Swaps in a 65-residue minibinder against a bacterial AMMECR1 domain-containing protein

The target is a bacterial AMMECR1 domain-containing protein, and the binder is a 65-residue minibinder. The structures and outcomes here are all computed by a structure prediction model; none has been tested at the bench.

Target sequence: MSFADEALQAVRKTLEAVLAGRLAPQLTFADPRFKEQCGIFVTLKKHGELRGCIGLIRGVEPLAEAISEMAVAAATHDPRFPKVRLDELADIDIEISVLTPMSKVSDISEIKIGRDGLLLQYRGHSGLLLPQVPVEWNWDVEEFLENLCHKAGLPPGSHQEPGAVLLKFSADIFSENRREQV
Starting binder sequence: SISPAFLLLLKEHRKKVYGLKDEEKRQKAFEEAVEIAKKEAKGDEERFEEYVLLLEEVKNVGYAR

Predicted complex (target, then binder):
């Protein structure tokens, strides 16, 4: 069983239990990647539409623990959506994004659409966009940065200000066996 | 790496701010967590800065789409 299969099954089993009112199951994992500490987002889609997406930008605990926590958070604590009901799970597709380490962007020419996600930090504001986002919206790099600033609650061009920190990362992305993106 | 005590603070902070829509309440929760993080950093300025960054990320970017 692959790392992706173990991760996707962990999210689904957790949601099946928790949304039914039970405690999250204690799962064991064979793949050694579950001991790694990295950022992770759980995305829930219903009929192709976003239904919840919560994650951790940076690894502060093993994936084995973080994945269940982010699954529950995506289903029940995304303020944009009502809590997911158990009867919705049959219509929900699970996607997982496992983030690579962050690295500093020195020049915007380093940014590659489709490869890179971005994190902007400035004056106590932060905004993050995943690598698939600019592809989904057909943005170029300038549009990506403009929307990143907006996501952070900052004026356009804020990424150029002294003291601004712009980081890039990538993600390993897996979804359950529906191949809508093929 | 972060201390076990700070990891617990970060998890508690995350639970508190997830689902909060009110910006003033989110900011207040962040400020309270920063005061605790200052104690947990035990005078290590670089460690304190790292802790604050992690708390800001939870406050600002917990949902990324």
């Amino acid at each position: 069983m692959s790392f992706a299969d173990e991760a996707l099954q962990a999210v689904r089993k957790t949601l099946e239990a928790v949304l039914a009112g039970r405690l999250a199951p204690q799962l064991t994992f064979a793949d050694p990647r579950f001991k790694e500490q990295c950022g992770i987002f759980v995305t829930l889609k219903k009929h192709g539409e976003l239904r919840g997406c919560i994650g951790l930008i940076r690894g502060v605990e093993p994936l084995a623990e973080a994945i269940s926590e982010m699954a529950v958070a995506a289903a029940t604590h995304d303020p944009r959506f009502p809590k997911v009901r158990l009867d919705e799970l049959a219509d929900i597709d699970i996607e997982i994004s496992v983030l690579t380490p962050m690295s500093k962007v020195s020049d915007i020419s380093e940014i590659k659409i489709g490869r890179d996600g971005l994190l902007l930090q400035y004056r106590g504001h932060s905004g993050l966009l995943l690598p698939q986002v600019p592809v989904e919206w057909n943005w170029d790099v300038e549009e990506f940065l403009e929307n990143l600033c907006h996501k952070a609650g900052l004026p356009p061009g804020s990424h150029q200000e002294p003291g601004a920190v712009l980081l890039k990362f990538s993600a390993d992305i897996f979804s359950e066996n529906r191949r809508e993106q093929v | 790496s972060i201390s076990p005590a700070f990891l617990l603070l970060l998890k508690e902070h995350r639970k508190k701010v997830y689902g909060l829509k009110d910006e003033e309440k989110r900011q207040k929760a962040f400020e309270e967590a920063v005061e605790i993080a200052k104690k947990e950093a035990k005078g290590d300025e670089e460690r304190f800065e790292e802790y604050v960054l992690l708390l800001e990320e939870v406050k600002n970017v917990g949902y990324a789409r």

In the starting design, helix 1 of the binder ran along one side of the site. Its I2, L7 and L10 met the target's V60, K11 and R14 paired with the target's acidic E61 and E69, and Y18 sat against I54, A73 and H77. From helix 3, L54 and E57 reached the target's R58, with E57 forming a salt bridge to it. The binder's C-terminal tail, residues 60 to 65, filled the rest of the site: G62 made a backbone hydrogen bond with the target's G55, Y63 lay on P79 and R80, and R65 formed salt bridges with E95 and E136 while sitting close to the like-charged K45. Each candidate below was built on the baseline, meaning the best design up to that point.

1. The first candidate combined L7F in helix 1 with A64G in the tail, and it was predicted to improve binding, so it became the baseline. L7 had touched the target's V60; F7 touched V60 and E61. A64 had packed against F41 and L130, whereas G64 made a backbone-to-backbone hydrogen bond with L130. The larger aromatic ring may have covered more of the target, but the two swaps were not separated.

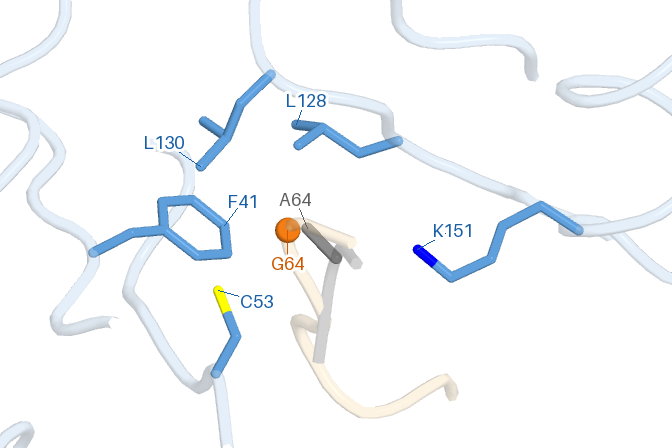
Close-up of A64G with the target's F41, C53, L128, L130 and K151; the old side chain is gray, the new one orange and the target's residues blue. These views use one predicted model apiece and draw its polar contacts as dashes; the description keeps to bonds found in a majority of the models.

2. Next came N60S and G64V, both in the tail. Together they were predicted to impair binding severely, and the baseline stayed. N60 had hydrogen-bonded to the target's S126, and G64 had its backbone bond with L130. The model gave no reliable placement for the new pair, so their contacts cannot be read. Valine's extra bulk where glycine had been is one possible cause, though N60S changed too.

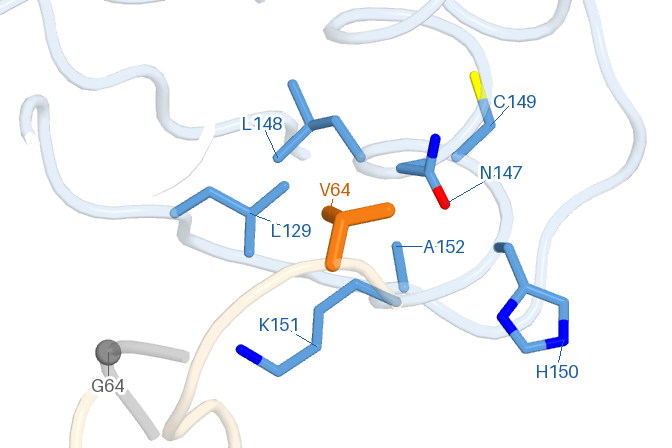
Close-up of G64V, laid onto the earlier design's pose, with the target's L129, N147, L148, C149, H150, K151 and A152.

3. This candidate carried E57Y in helix 3 and R65W at the C-terminus. Binding was predicted to diminish greatly, and the baseline was kept. E57 had held the target's R58 in a salt bridge; R65 had paired with E95 and E136 and packed on T43, L50, C53 and Q132. Neither replacement carries a charge, so both sets of salt bridges would be lost, which probably hurt. The variant's own pose was too uncertain to show more.

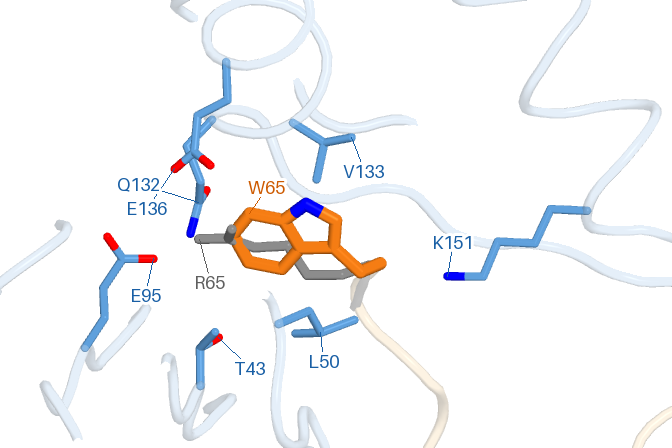
Close-up of R65W with the target's T43, L50, E95, Q132, V133, E136 and K151.

4. E56K in helix 3 and V61Y in the tail were tried together and were predicted to impair binding; the baseline did not change. E56 had hardly met the target, and K56 gained a hydrogen bond to the backbone of G124. V61 had no lasting contact, while the backbone of Y61 bonded to K151. The binder also moved: Y63 picked up T43, K45 and L50, but K11 lost its salt bridge with E65 and G62 its backbone bond with G55. The larger tyrosine may have displaced the tail, at a cost the new contacts did not repay.

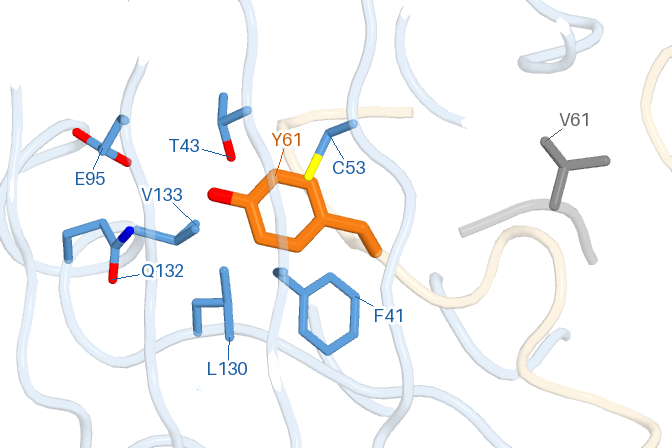
Close-up of V61Y, with the old binder laid onto the new pose, and the target's F41, T43, C53, E95, L130, Q132 and V133.

5. Y63Q, a single swap in the tail, was predicted to diminish binding, leaving the baseline in place. Y63 had packed on the target's I54, D78, P79 and R80; Q63 kept only R80, along with the backbone hydrogen bond to K151. Glutamine is smaller and has no aromatic ring, which likely explains the lost packing. Farther away, K11 lost its salt bridge with E65 and R65 its contact with Q132.

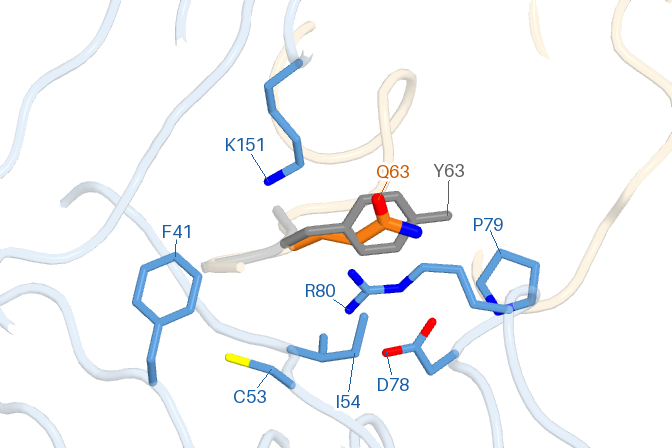
Close-up of Y63Q with the target's F41, C53, I54, D78, P79, R80 and K151.

6. Two prolines went in here, K11P in helix 1 and K59P near the end of helix 3. Binding was predicted to be far weaker, and the baseline held. K11 had formed salt bridges with the target's E61, E65 and E69, while K59 had only brushed G124. No dependable pose came out. Proline carries no charge to meet those glutamates and tends to disrupt helices, so either swap could have contributed.

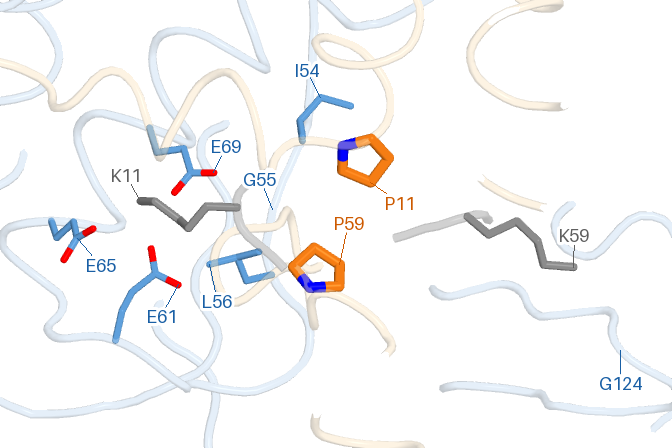
Close-up of K11P and K59P, laid onto the earlier design's pose, with the target's I54, G55, L56, E61, E65, E69 and G124.

7. I2K, near the N-terminus, was paired with N60K in the tail. The pair was predicted to impair binding by a wide margin, so the baseline remained. I2 had packed on the target's V60, and N60 had hydrogen-bonded to S126. A charged lysine is a poor match for greasy V60, which may be part of the reason, but the new contacts could not be modelled with any assurance and the two swaps cannot be told apart.

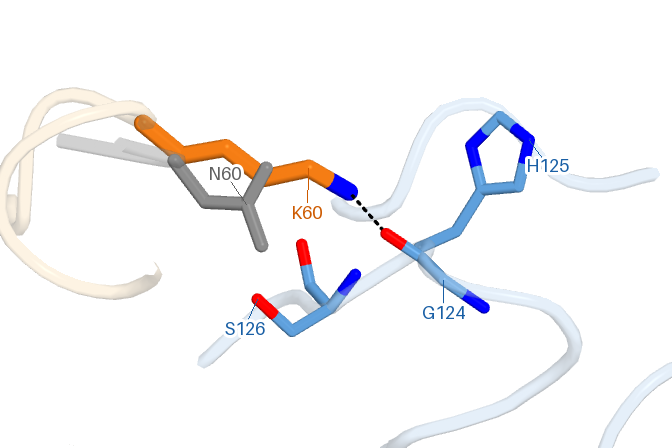
Close-up of N60K with the target's G124, H125 and S126.

8. The same two positions then received I2Y and N60L, and this candidate too was predicted to diminish binding, though less drastically. The baseline stood. Y2 lost the hold on V60 and found nothing lasting in its place. L60 gave up the hydrogen bond to S126 but packed on I57, L119 and S126. Elsewhere, the K11 salt bridge with E65 and the G62 backbone bond with G55 disappeared. Those losses may have outweighed leucine's added greasy contact.

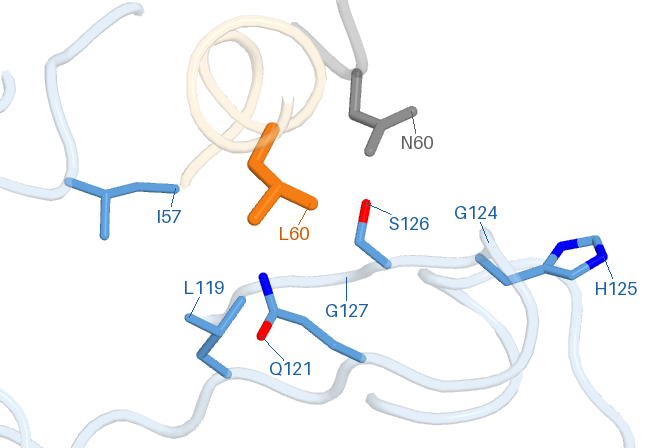
Close-up of N60L with the target's I57, L119, Q121, G124, H125, S126 and G127.

9. Y18D in helix 1 and Y63F in the tail made up this candidate, which was predicted to impair binding badly; the baseline was unchanged. Y18 had packed on the target's I54, M70, A73 and H77, and Y63 on I54, D78, P79 and R80. Aspartate is small and charged, so it probably suited the largely nonpolar surface under Y18 poorly. With no trustworthy pose, the share due to Y63F is unknown.

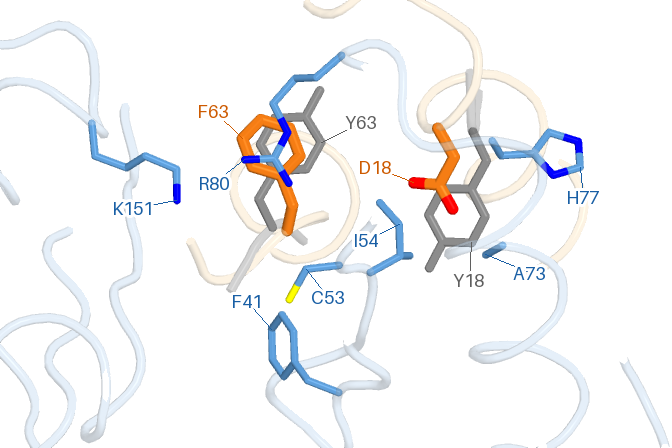
Close-up of Y63F and Y18D with the target's F41, C53, I54, A73, H77, R80 and K151.

10. K11H in helix 1 and K21N in the loop after it were predicted to diminish binding, and the baseline stayed as it was. K11 had paired with the target's E61, E65 and E69; H11 packed on H77 instead. K21 had rested on P79, but N21 had no stable contact. The binder shifted, and R14 lost its salt bridge with E61. Histidine is usually less charged than lysine, which may be why the acidic patch was no longer held.

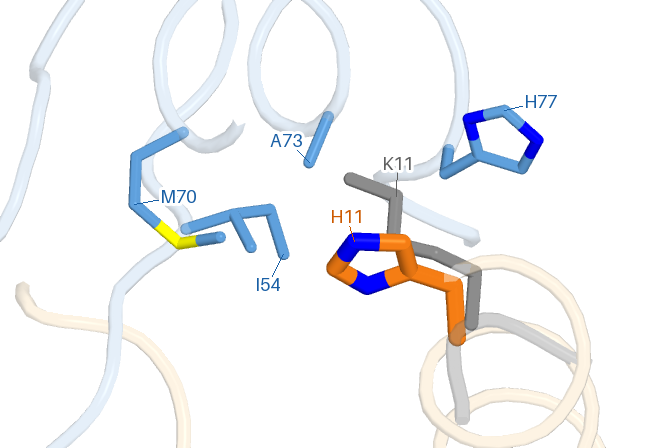
Close-up of K11H, with the old binder laid onto the new pose, and the target's I54, M70, A73 and H77.

11. With Y18Q in helix 1 and R65K at the C-terminus, binding was predicted to fall sharply. The baseline was retained. Y18 had covered I54, M70, A73 and H77, and R65 had paired with E95 and E136. Lysine keeps the positive charge at 65, while glutamine removes the aromatic ring at 18, so the lost ring may matter more. That remains a guess, since the pose was unreliable and the swaps came together.

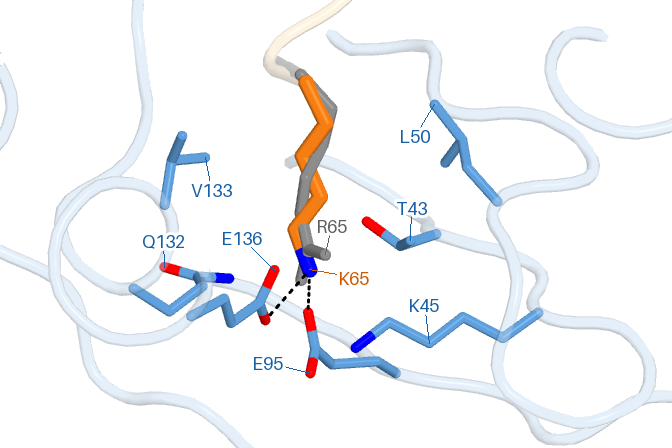
Close-up of R65K with the target's T43, K45, L50, E95, Q132, V133 and E136.

12. G62P, a lone swap in the tail, was predicted to improve binding and became the new baseline. P62 kept the backbone hydrogen bond with the target's G55. The listed contacts do not explain the gain, because K11 lost its salt bridge with E65 and R65 its packing on Q132. Proline is more rigid than glycine, so a stiffer tail is a plausible reason.

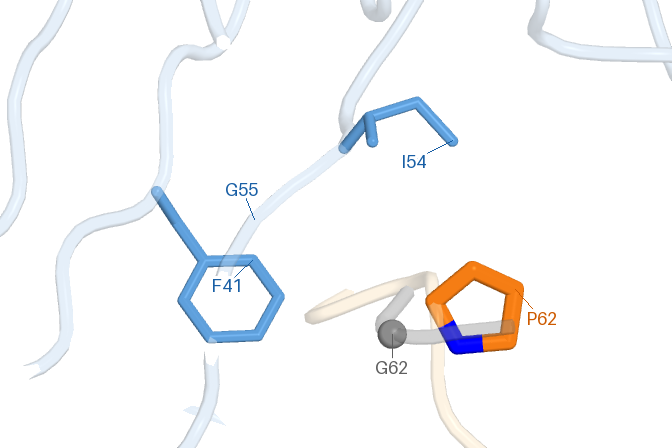
Close-up of G62P with the target's F41, I54 and G55.

13. L54I, in helix 3, was predicted to impair binding, and the baseline with P62 was kept. L54 had packed on the target's V60; I54 packed on R58 instead. The two side chains are equally greasy and similar in size, so the difference probably lies in shape, with leucine better suited to reaching V60.

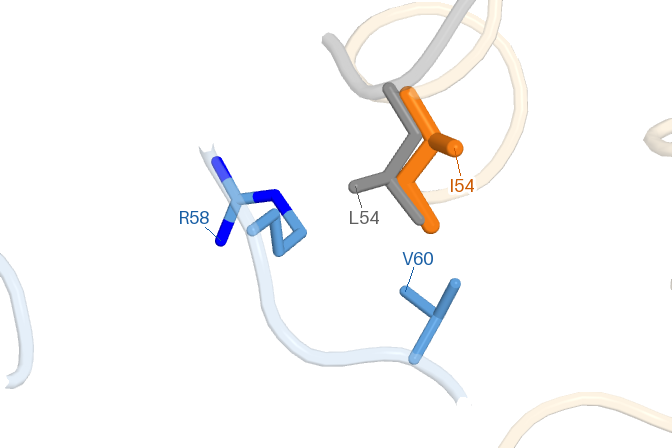
Close-up of L54I with the target's R58 and V60.

14. E56R in helix 3 came with R65Q at the C-terminus. The pair was predicted to diminish binding, and the baseline held. R56 touched the target's G124 just as E56 had. Q65 kept L50 and gained V133, but lost T43, C53, the salt bridges with E95 and E136, and the backbone hydrogen bond to K151. Uncharged glutamine cannot replace those salt bridges, a likely reason for the drop.

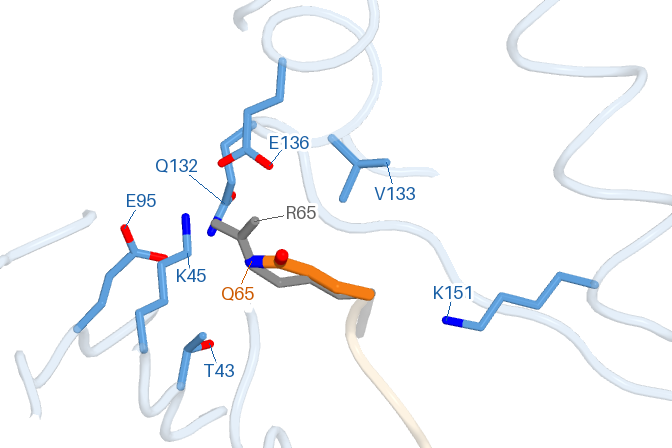
Close-up of R65Q with the target's T43, K45, E95, Q132, V133, E136 and K151.

15. R14K in helix 1 and R65T at the C-terminus were predicted to impair binding heavily, so the baseline stayed. R14 had packed on the target's L56 and paired with E61 and E69; lysine could in principle keep that charge. Threonine is short and uncharged, and probably could not span the contacts R65 had made with T43, L50, C53, E95 and E136. The model offered no firm pose to confirm this.

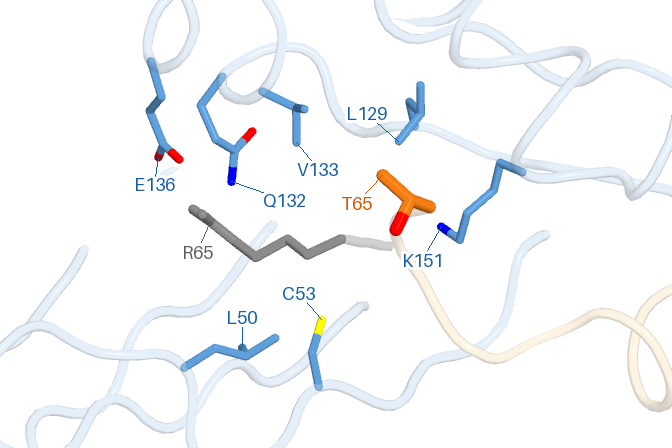
Close-up of R65T, laid onto the earlier design's pose, with the target's L50, C53, L129, Q132, V133, E136 and K151.

16. E57D in helix 3 and R65Y at the C-terminus were predicted to boost binding, and this candidate became the baseline. D57 kept the salt bridge with the target's R58 but lost the hydrogen bond to Q121. Y65 gave up the salt bridges with E95 and E136, yet hydrogen-bonded to both and to K45, while packing on T43, K45, L50, C53, L130, V133 and E136. Tyrosine offers both a ring and a polar group, and it removes the like charge near K45. That may account for the gain, though E57D was not tested alone.

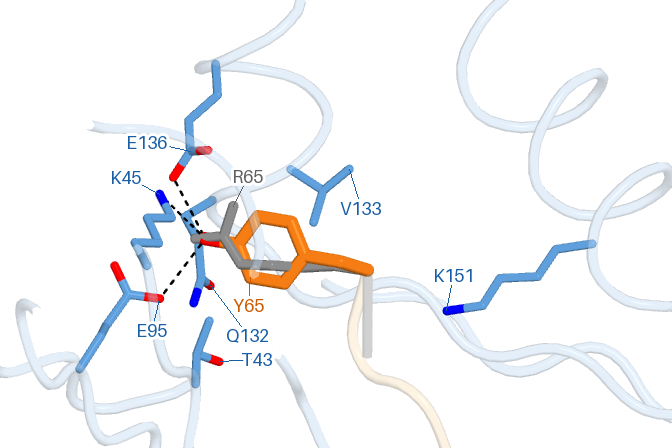
Close-up of R65Y with the target's T43, K45, E95, Q132, V133, E136 and K151.

17. L10Y in helix 1 was joined by Y63Q in the tail, and the pair was predicted to improve binding, giving a new baseline. L10 had hardly reached the target's V60, whereas Y10 packed on it, perhaps because its side chain is larger. Q63 again kept R80 and the backbone bond to K151 while losing I54, D78 and P79. Y63Q alone had been predicted to hurt in an earlier baseline, so L10Y, the changed surroundings or both may lie behind the gain.

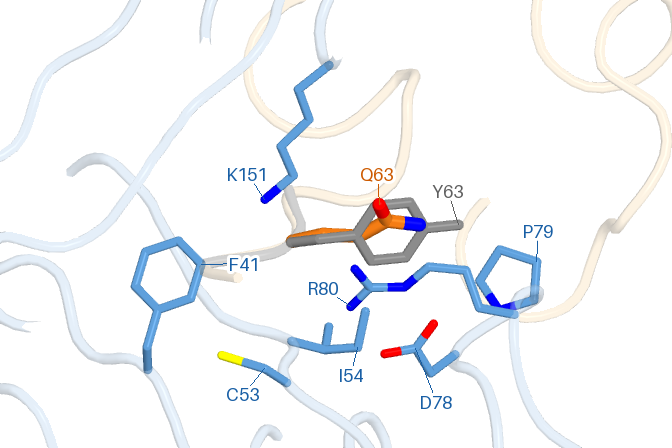
Close-up of Y63Q with the target's F41, C53, I54, D78, P79, R80 and K151.

The last candidate was the best overall, and its predicted binding was far better than the starting design's. It carried L7F, L10Y, E57D, G62P, Y63Q, A64G and R65Y.

Final binder sequence: SISPAFFLLYKEHRKKVYGLKDEEKRQKAFEEAVEIAKKEAKGDEERFEEYVLLLEDVKNVPQGY

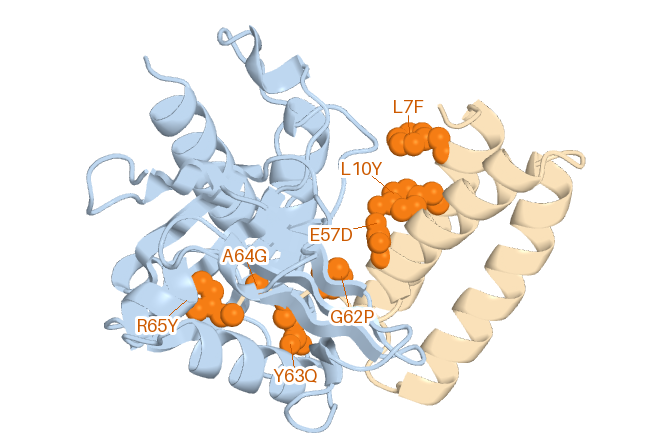
The whole final complex, with the target in pale blue, the binder in pale orange and the side chains that differ from the start as orange spheres.

What this target wants from a binder

The predictions favor a polar aromatic at binder position 65, where Y65 packed among the target's T43, L50, C53, L130 and V133 and hydrogen-bonded to K45, E95 and E136. W, K, Q and T all did worse there, though each came with a second swap. Just before it, P62 helped on its own, and glycine at 64 was favored over valine, again in paired tests. Position 63 depended on context.

On helix 1, the predictions favor large side chains at 7 and 10 against V60 and E61, and basic ones at 11 and 14 facing E61 and E69. They also favor keeping Y18 over I54, M70 and A73, since candidates with D or Q there fared far worse. On helix 3, they favor leucine rather than isoleucine at 54, and an acidic residue at 57 to hold R58.

The predictions advise against losing the charge at 11, putting a charge at 2 or 18, or enlarging 61 or 64. No swap at 60 helped, whether small, charged or greasy. Most of these warnings rest on paired swaps, so they are leads rather than rules.